Stepwise Substitution in a Nanobody against the Regulatory Protein GemA

Target, Regulatory protein GemA (possibly one domain of it): MKTIPILHVAKREFGLGDDDFRDVLERVTGKRSLRDMTEKQRLAVVDDFKARGFVVRRGKGSATKPGISKKGYVRLIHALWASCARLGVVEDGSAKALRTFVAGRADKNGTAVADPEFLTYEQASPIIETLKSMEKRGKAKAK
Starting nanobody, numbered sequentially along the chain: QVQLQESGGGLVQAGGSLRLSCAASGNTSSTKDMGWYRQAPGKEREFVAAIMKIGITDYADSVKGRFTISRDNAKNTVYLQMNSLKPEDTAVYYCASFSSGYWGQGTQVTVSS

The predicted pose of the binder on its target:
């Protein structure tokens, strides 16, 4: 199992831009380039992605569809955001708008997380409660 | 393209008040969903308040009851009324448009004890 190809698959599956990917690498290892890491450090990054729901499959890179998470709480965030958009509560139901909305809400460990895929369950829970409240109020206005 | 300009920051004594403004210009067709964020020295940027298109508001726990977000649609301007200010409210305050992903350049708020 080669870690560098696996990490590129993880980057792609989670929809990370280059800067977001480098931020993850730096958070886990203190280094922003895979080439500067030992194999042990690269494995630590793989383990971090696995803890977030990444699954290594078939020994070669297997693309999963962007925006579809294996984590129930991440799927719920996206579903609630889409529901709020359908109800007119939010004006833009795109993943880009959601990332801006999420920015800074999960900063209790010193890491700025904008992509819902990188939230822990504990970080996601208050965001879910906010979105549920927004949805409920949107349903009340729509009757 | 949207441009956001914050104003209203400054130095204030603890217990005082400030009102921040965020004026949106350019393509403002998708600027109703807005938020305020802040970044203190040595800390990551944190959420403060949001106002959504239909008037729904949301606040960080640390500012509930002290800060109020509001909007003047005629001026394409969002406000943050900050009351009962504390030294821990000291930060650069940024506004953001959720739909566009644009951020303002920030305005400094300093609360002295």
């Amino acid at each position: 199992m080669k870690t560098i190809p696996i990490l590129h698959v993880a980057k792609r599956e989670f929809g990370l831009g280059d800067d977001d990917f480098r931020d993850v690498l730096e958070r886990v290892t203190g280094k922003r380039s895979l080439r500067d890491m030992t194999e042990k450090q690269r494995l630590a990054v793989v383990d971090d992605f696995k803890a977030r729901g990444f699954v290594v499959r078939r020994g070669k890179g297997s693309a999963t569809k962007p925006g579809i998470s294996k984590k129930g709480y991440v799927r719920l965030i996206h579903a609630l955001w889409a529901s709020c958009a359908r109800l007119g509560v939010v004006e833009d139901g795109s993943a880009k708008a959601l990332r801006t909305f999420v920015a800074g809400r999960a900063d209790k460990n010193g890491t700025a997380v904008a992509d819902p895929e990188f939230l822990t369950y504990e970080q996601a829970s208050p965001i879910i409660e906010t979105l549920k409240s927004m949805e409920k109020r949107g349903k009340a206005k729509a009757k | 393209q949207v441009q956001l300009q914050e104003s209203g920051g400054g130095l204030v004594q603890a217990g005082g008040s400030l009102r921040l403004s965020c004026a949106a210009s350019g393509n403002t067709s998708s600027t109703k969903d807005m938020g305020w964020y802040r970044q203190a020295p040595g800390k990551e940027r944190e959420f403060v308040a949001a106002i959504m298109k239909i008037g729904i508001t949301d606040y960080a726990d640390s500012v509930k009851g002290r800060f109020t977000i509001s909007r003047d649609n005629a001026k394409n301007t969002v406000y943050l009324q900050m009351n009962s200010l504390k030294p821990e409210d000291t930060a650069v305050y940024y506004c953001a448009s959720f739909s566009s992903g644009y951020w303002g350049q920030g305005t400094q708020v300093t609360v002295s004890s």

Every structure and every binding outcome described here was computed, not measured.

1. The affinity of the K53W + S97T + F98L variant for the target was estimated to be far lower than that of the parent, here the starting design, which was kept. In the parent, the binder's Phe98 (CDR3) lay against the target's Thr100 and Phe101. Lys53 (CDR2) sat lightly near Gly88, Val89 and Glu91 of the target, and Ser97 (CDR3) near Thr100. The variant could not be placed reliably, so it offers no new contacts to read. Loss of lysine's positive charge near Glu91 may have contributed, but the three substitutions were not separated.

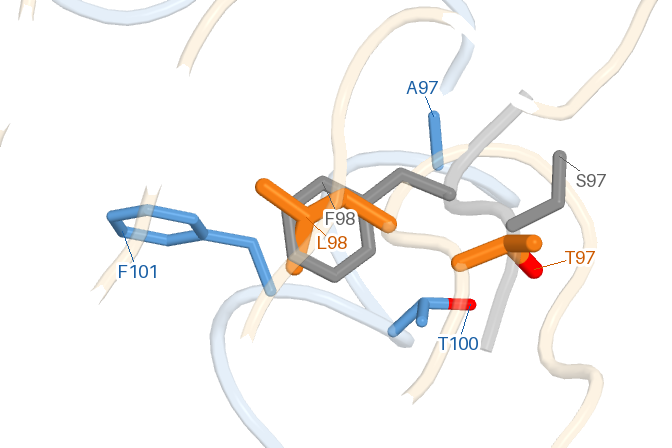
Close-up of F98L and S97T with target residues Ala97, Thr100 and Phe101; the old side chains are gray, the new ones orange and the target's residues blue. In every panel, a dashed line is a polar contact in that particular model; the text counts only contacts that most of the models share.

2. Consider S30D + A50I + S97D, which was predicted to worsen binding greatly; the parent stayed in place. All three binder residues had made only slight contact: Ser30 (CDR1) with the target's Glu91, Ala50 (CDR2) with Arg105, and Ser97 (CDR3) with Thr100. No trustworthy arrangement was obtained for the variant. One plausible cause is the new negative charge at position 30, close to the acidic Glu91, though the blame cannot be divided among the three.

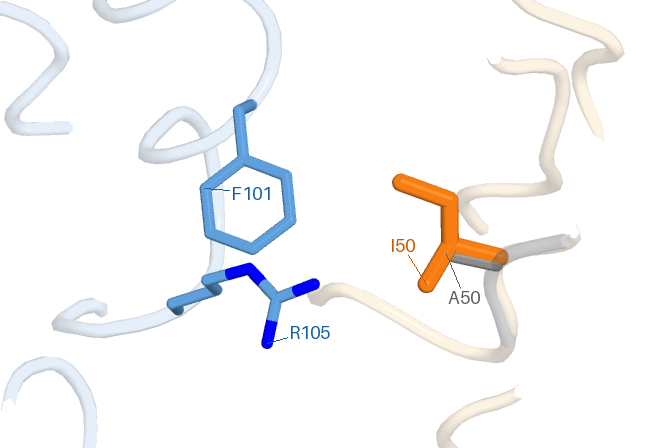
Close-up of A50I, laid onto the earlier design's pose, with target residues Phe101 and Arg105.

3. Entry for S29T + T31K + D58N: relative to the parent, predicted binding deteriorated severely, and the parent was retained. Ser29 and Thr31, both in CDR1, had only grazed the target's Glu91. Asp58 (CDR2) had done more, forming a salt bridge with Arg105 and resting against Thr130. The variant's position on the target was too uncertain to interpret. Asparagine has no charge with which to keep that salt bridge, which may explain part of the loss, but the substitutions came together.

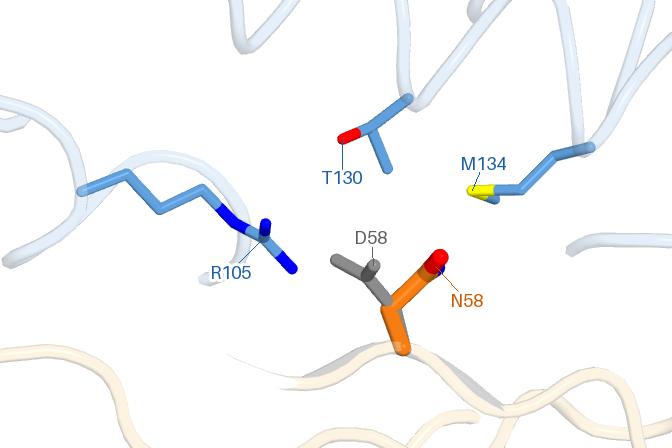
Close-up of D58N, laid onto the earlier design's pose, with target residues Arg105, Thr130 and Met134.

4. Under D33E, computed affinity for the target went down sharply, and the parent was unchanged. Asp33 (CDR1) had touched the target's Val90 and Glu91. Its side chain hydrogen-bonded to the backbone of Glu91, and its own backbone made a further hydrogen bond to that residue, despite the like charges nearby. With glutamate, the model settled on no dependable pose. Since the charge was kept, the longer side chain may simply have fitted less well.

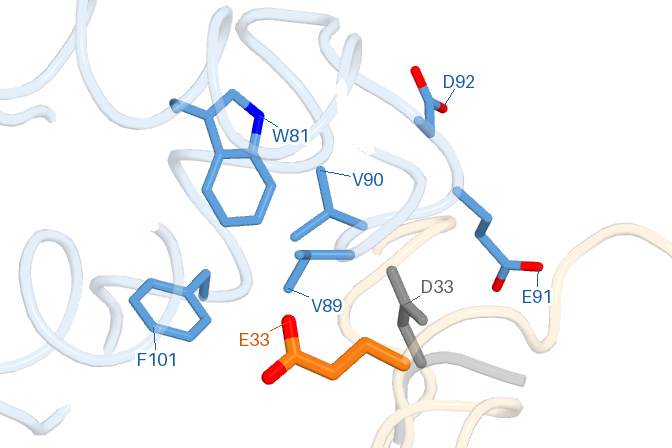
Close-up of D33E, laid onto the earlier design's pose, with target residues Trp81, Val89, Val90, Glu91, Asp92 and Phe101.

5. Scoring of M52F against the target placed it above the parent, so the variant became the new parent. Residue 52 lies in CDR2, where methionine had rested against the target's Val90, Phe101 and Met134. Phenylalanine touched the same three residues. The list of contacts therefore does not account for the predicted gain; a plausible inference is that an aromatic ring suits these nonpolar neighbors better.

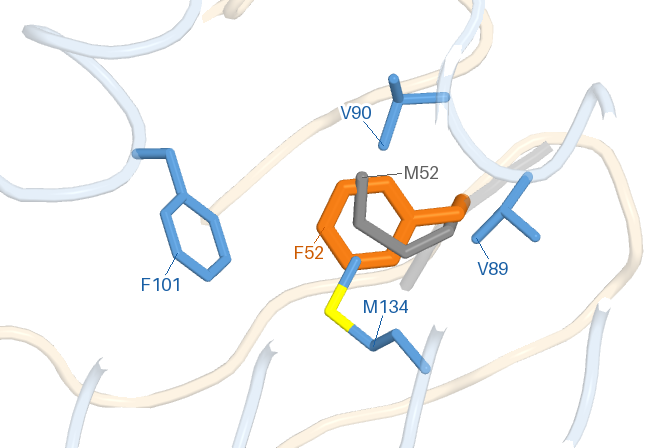
Close-up of M52F with target residues Val89, Val90, Phe101 and Met134.

6. The affinity of the D33L variant for the target was estimated to be far lower than that of the parent, which carried forward. This substitution returned to the CDR1 aspartate that contacted Val90 and Glu91 of the target and hydrogen-bonded to the backbone of Glu91. No credible bound arrangement emerged with leucine. Its nonpolar side chain cannot form that hydrogen bond, which probably contributed to the loss.

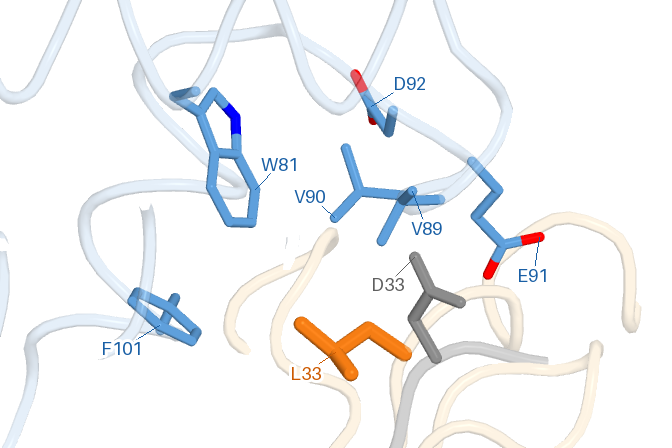
Close-up of D33L, laid onto the earlier design's pose, with target residues Trp81, Val89, Val90, Glu91, Asp92 and Phe101.

7. Consider I54L + T57V + S97M, which was predicted to improve binding and became the new parent. In CDR2, Leu54 kept the contacts of Ile54 with the target's Val89 and Lys141, including a backbone hydrogen bond to Lys141, and added Gly88. Val57 gained a backbone hydrogen bond to Arg137, which Thr57 had only grazed. In CDR3, Met97 touched Thr100 as slightly as Ser97 had. Elsewhere, the binder's Phe52 reached Val89, Lys53 formed a backbone-to-backbone hydrogen bond with Val89, and Lys32 exchanged a backbone hydrogen bond to Glu91 for a salt bridge. Asp33 lost its backbone hydrogen bond to Glu91, and Glu44 its contact with Ala112. The fuller contact around Val89 may underlie the gain, but no single substitution can be credited.

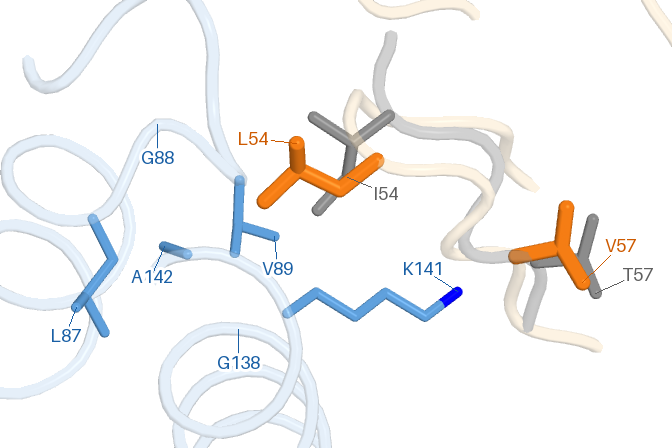
Close-up of I54L and T57V with target residues Leu87, Gly88, Val89, Gly138, Lys141 and Ala142.

8. Entry for L54D: relative to the parent, predicted binding deteriorated severely, and the parent stood. Asp54 (CDR2) kept its contact and backbone hydrogen bond with the target's Lys141 but lost Gly88 and Val89. The binder's Phe52 and Lys53 also lost their contacts with Val89, including the backbone hydrogen bond from Lys53. A charged side chain is probably a poor substitute for leucine beside nonpolar Val89, even with a lysine close by.

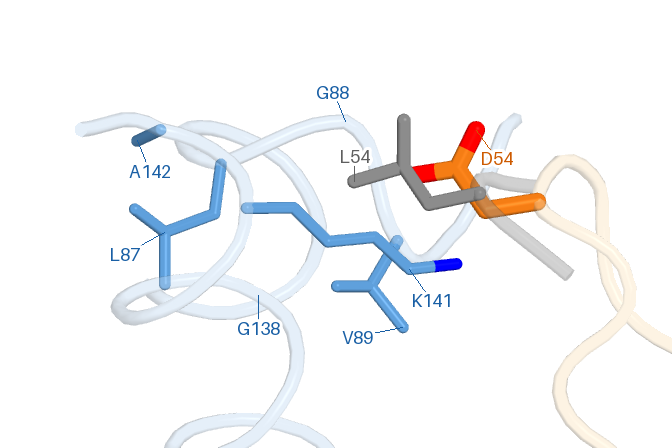
Close-up of L54D with target residues Leu87, Gly88, Val89, Gly138, Lys141 and Ala142.

9. Under K53R + I56G + S100T, computed affinity for the target went down sharply, leaving the parent in place. In CDR2, Arg53 kept contact with the target's Glu91 and gained a side-chain hydrogen bond to the backbone of Gly88, but lost the links of Lys53 to Val89. Gly56 held no steady contact where Ile56 had met Val89 and Arg137. In CDR3, Thr100 grazed Lys96 much as Ser100 had. The binder's Phe52 lost Val89, and the backbone hydrogen bonds from Leu54 to Lys141 and from Val57 to Arg137 disappeared. Glycine's lack of a side chain may have contributed, though the effects remain entangled.

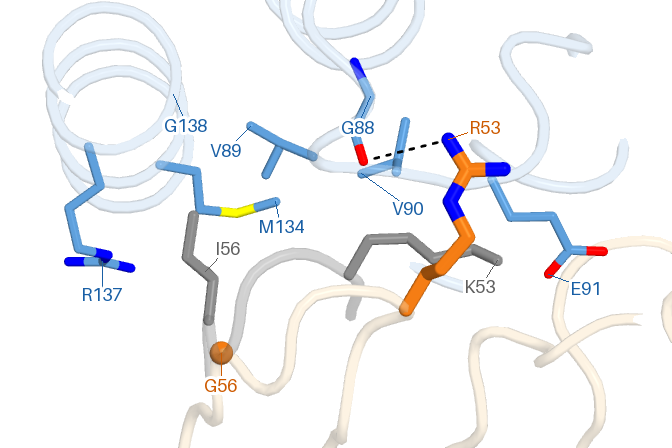
Close-up of K53R and I56G with target residues Gly88, Val89, Val90, Glu91, Met134, Arg137 and Gly138.

10. Scoring of L54I against the target placed it far below the parent, which was kept. Ile54 (CDR2) still touched the target's Val89 but lost Gly88 and Lys141, along with the backbone hydrogen bond to Lys141. The binder's Phe52 and Lys53 again let go of Val89, while Phe47 gained contact with Gly104. Leucine and isoleucine are equally nonpolar and similar in size, so the difference may lie in side-chain shape.

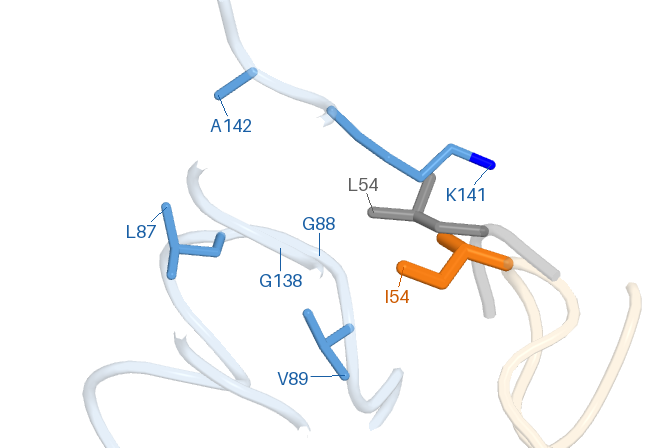
Close-up of L54I with target residues Leu87, Gly88, Val89, Gly138, Lys141 and Ala142.

11. The affinity of the S99F variant for the target was estimated to be lower than that of the parent, which remained. Ser99 (CDR3) had rested against the target's Asp92; Phe99 touched both Glu91 and Asp92. The binder's Lys53 gained a salt bridge with Glu91 and Asp33 a backbone hydrogen bond to it, while Phe98 lost Ala97. More contact thus did not bring a better prediction, perhaps because a large nonpolar ring is poorly matched to two acidic residues.

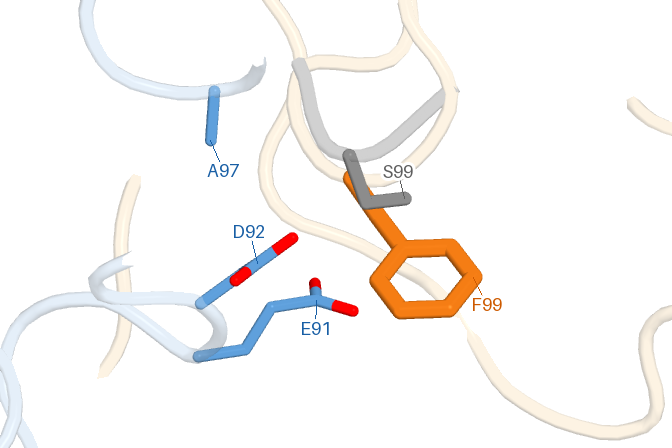
Close-up of S99F with target residues Glu91, Asp92 and Ala97.

12. Consider I56N, which was predicted to worsen binding, so the parent was retained. Asn56 (CDR2) kept the contact with the target's Arg137 but lost the one with Val89. The binder's Phe52 and Lys53 also withdrew from Val89, and Lys32 traded its salt bridge with Glu91 for a backbone hydrogen bond. Phe47 gained contact with Gly104. The likely weakness is a polar side chain where a nonpolar one had met Val89.

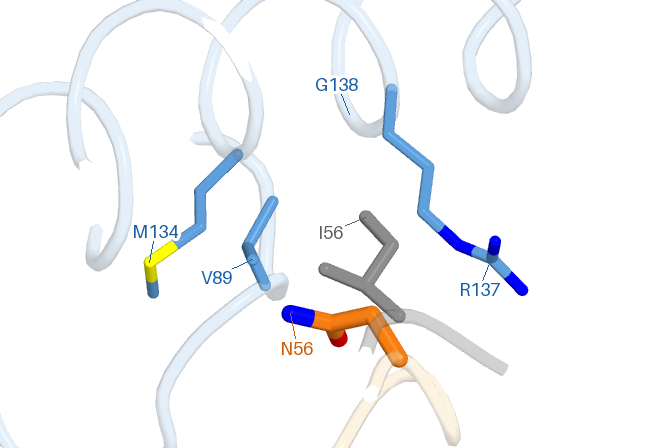
Close-up of I56N with target residues Val89, Met134, Arg137 and Gly138.

13. Entry for F52S: relative to the parent, predicted binding deteriorated severely, and the parent was unchanged. Phe52 (CDR2) had lain against the target's Val89, Val90, Phe101 and Met134. With serine, the binder could not be positioned with confidence. A small polar side chain cannot replace the nonpolar surface of phenylalanine, which probably explains much of the loss.

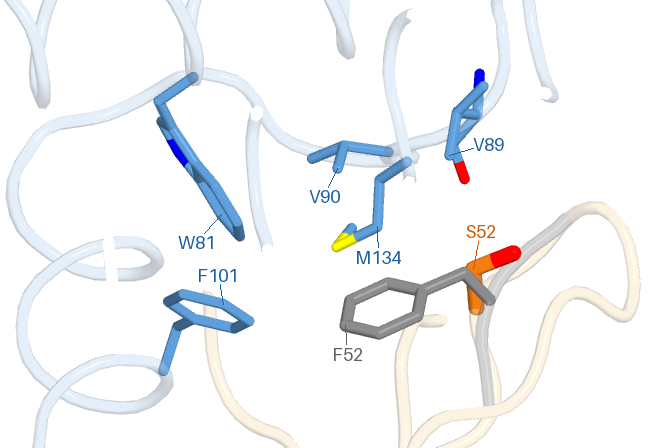
Close-up of F52S, laid onto the earlier design's pose, with target residues Trp81, Val89, Val90, Phe101 and Met134.

14. Under F98M, computed affinity for the target held roughly steady, and the parent was not replaced. Met98 (CDR3) kept contact with the target's Thr100 and Phe101 but lost Ala97. Methionine is also large and nonpolar, which may be why it served about as well as phenylalanine here.

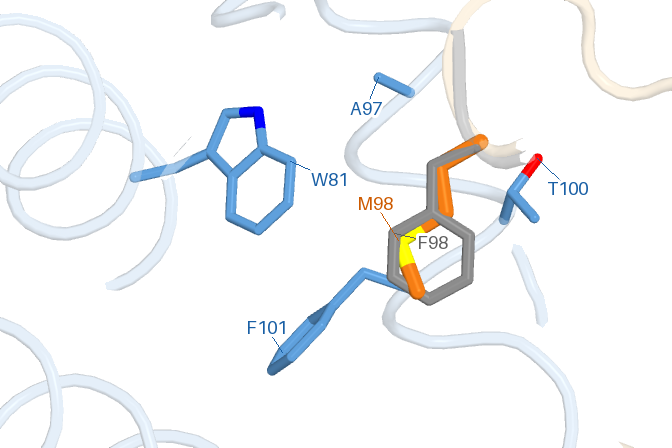
Close-up of F98M with target residues Trp81, Ala97, Thr100 and Phe101.

15. Scoring of S99L against the target placed it far below the parent, which carried forward. Leu99 (CDR3) touched the target's Asp92, as Ser99 had. The binder's Glu44 gained contact with Thr111, while Phe98 lost Ala97. A nonpolar side chain beside an acidic residue is a plausible fault, but these small changes do not explain the size of the loss.

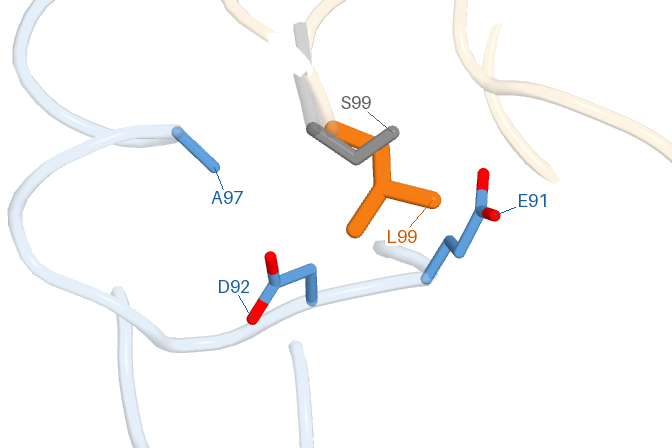
Close-up of S99L with target residues Glu91, Asp92 and Ala97.

16. The affinity of the D33N variant for the target was estimated to be far lower than that of the parent, which stayed. Asp33 (CDR1) still hydrogen-bonded through its side chain to the backbone of the target's Glu91. Asparagine is similar in size and can also hydrogen-bond, yet its variant gave no reliable pose. Aspartate's charge may therefore matter, although the like charge of nearby Glu91 makes this surprising and the contacts do not settle it.

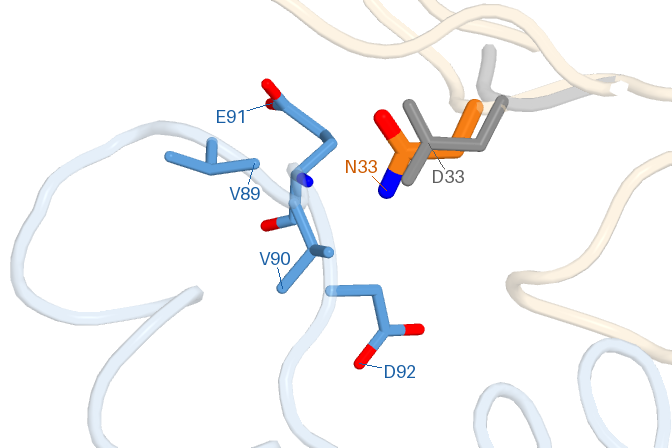
Close-up of D33N with target residues Val89, Val90, Glu91 and Asp92.

17. Consider D33Y + V57L + S100K, which was predicted to worsen binding greatly; the parent was kept. Asp33 (CDR1) had held the backbone of the target's Glu91, Val57 (CDR2) had made a backbone hydrogen bond to Arg137, and Ser100 (CDR3) had grazed Lys96. No dependable placement was found for the variant. Lysine at 100 would bring positive charge near Lys96, a possible cause, but the three effects cannot be separated.

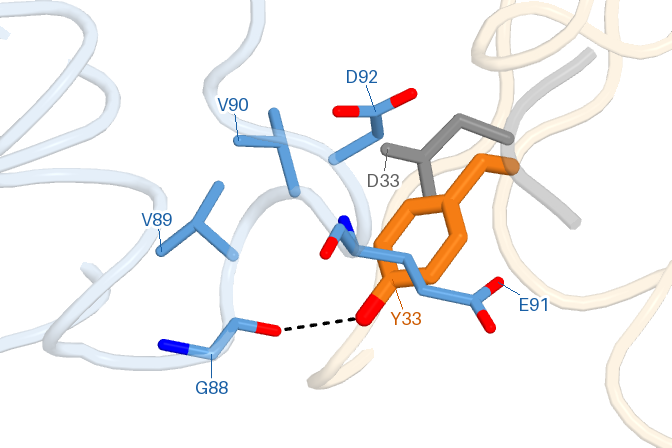
Close-up of D33Y with target residues Gly88, Val89, Val90, Glu91 and Asp92.

The overall best was the parent formed at step 7, which carries M52F, I54L, T57V and S97M and was predicted to bind far better than the starting design.

Final nanobody: QVQLQESGGGLVQAGGSLRLSCAASGNTSSTKDMGWYRQAPGKEREFVAAIFKLGIVDYADSVKGRFTISRDNAKNTVYLQMNSLKPEDTAVYYCAMFSSGYWGQGTQVTVSS

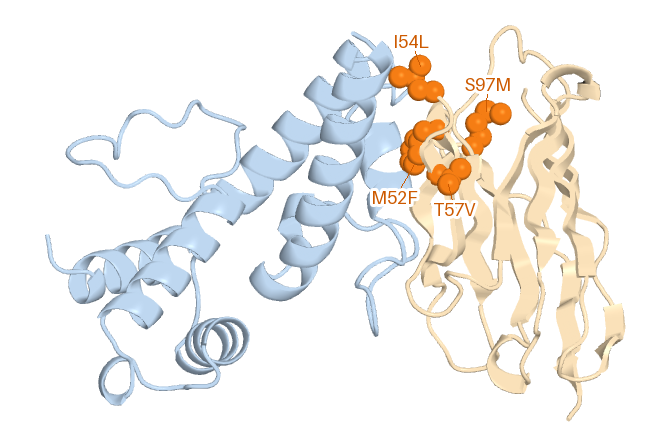
The whole final complex, with the target pale blue, the binder pale orange and the side chains that differ from the start shown as orange spheres.

For this target, the predictions favor a nonpolar CDR2 surface against Val89, Val90, Phe101 and Met134. Position 52 wants a large nonpolar side chain, with phenylalanine preferred to methionine and serine strongly disfavored. Position 54 wants leucine; in the improved design, both isoleucine and aspartate were much worse. Position 56 favors isoleucine over asparagine, and glycine is doubtful, having been tried only in company. In CDR1, Asp33 should be left alone: glutamate, leucine and asparagine each failed singly in the predictions, as did tyrosine in a combination. In CDR3, position 98 accepts phenylalanine or methionine, while position 99 favors small, polar serine over phenylalanine or leucine beside the acidic Asp92. Asp58 is worth keeping for its salt bridge with Arg105, and Lys53 for its links to Val89 and Glu91, though both were tested only alongside other substitutions. The separate contributions of Val57 and Met97 remain unknown. Above all, the predictions warn against polar or charged side chains facing Val89, and against judging a substitution by its number of contacts alone.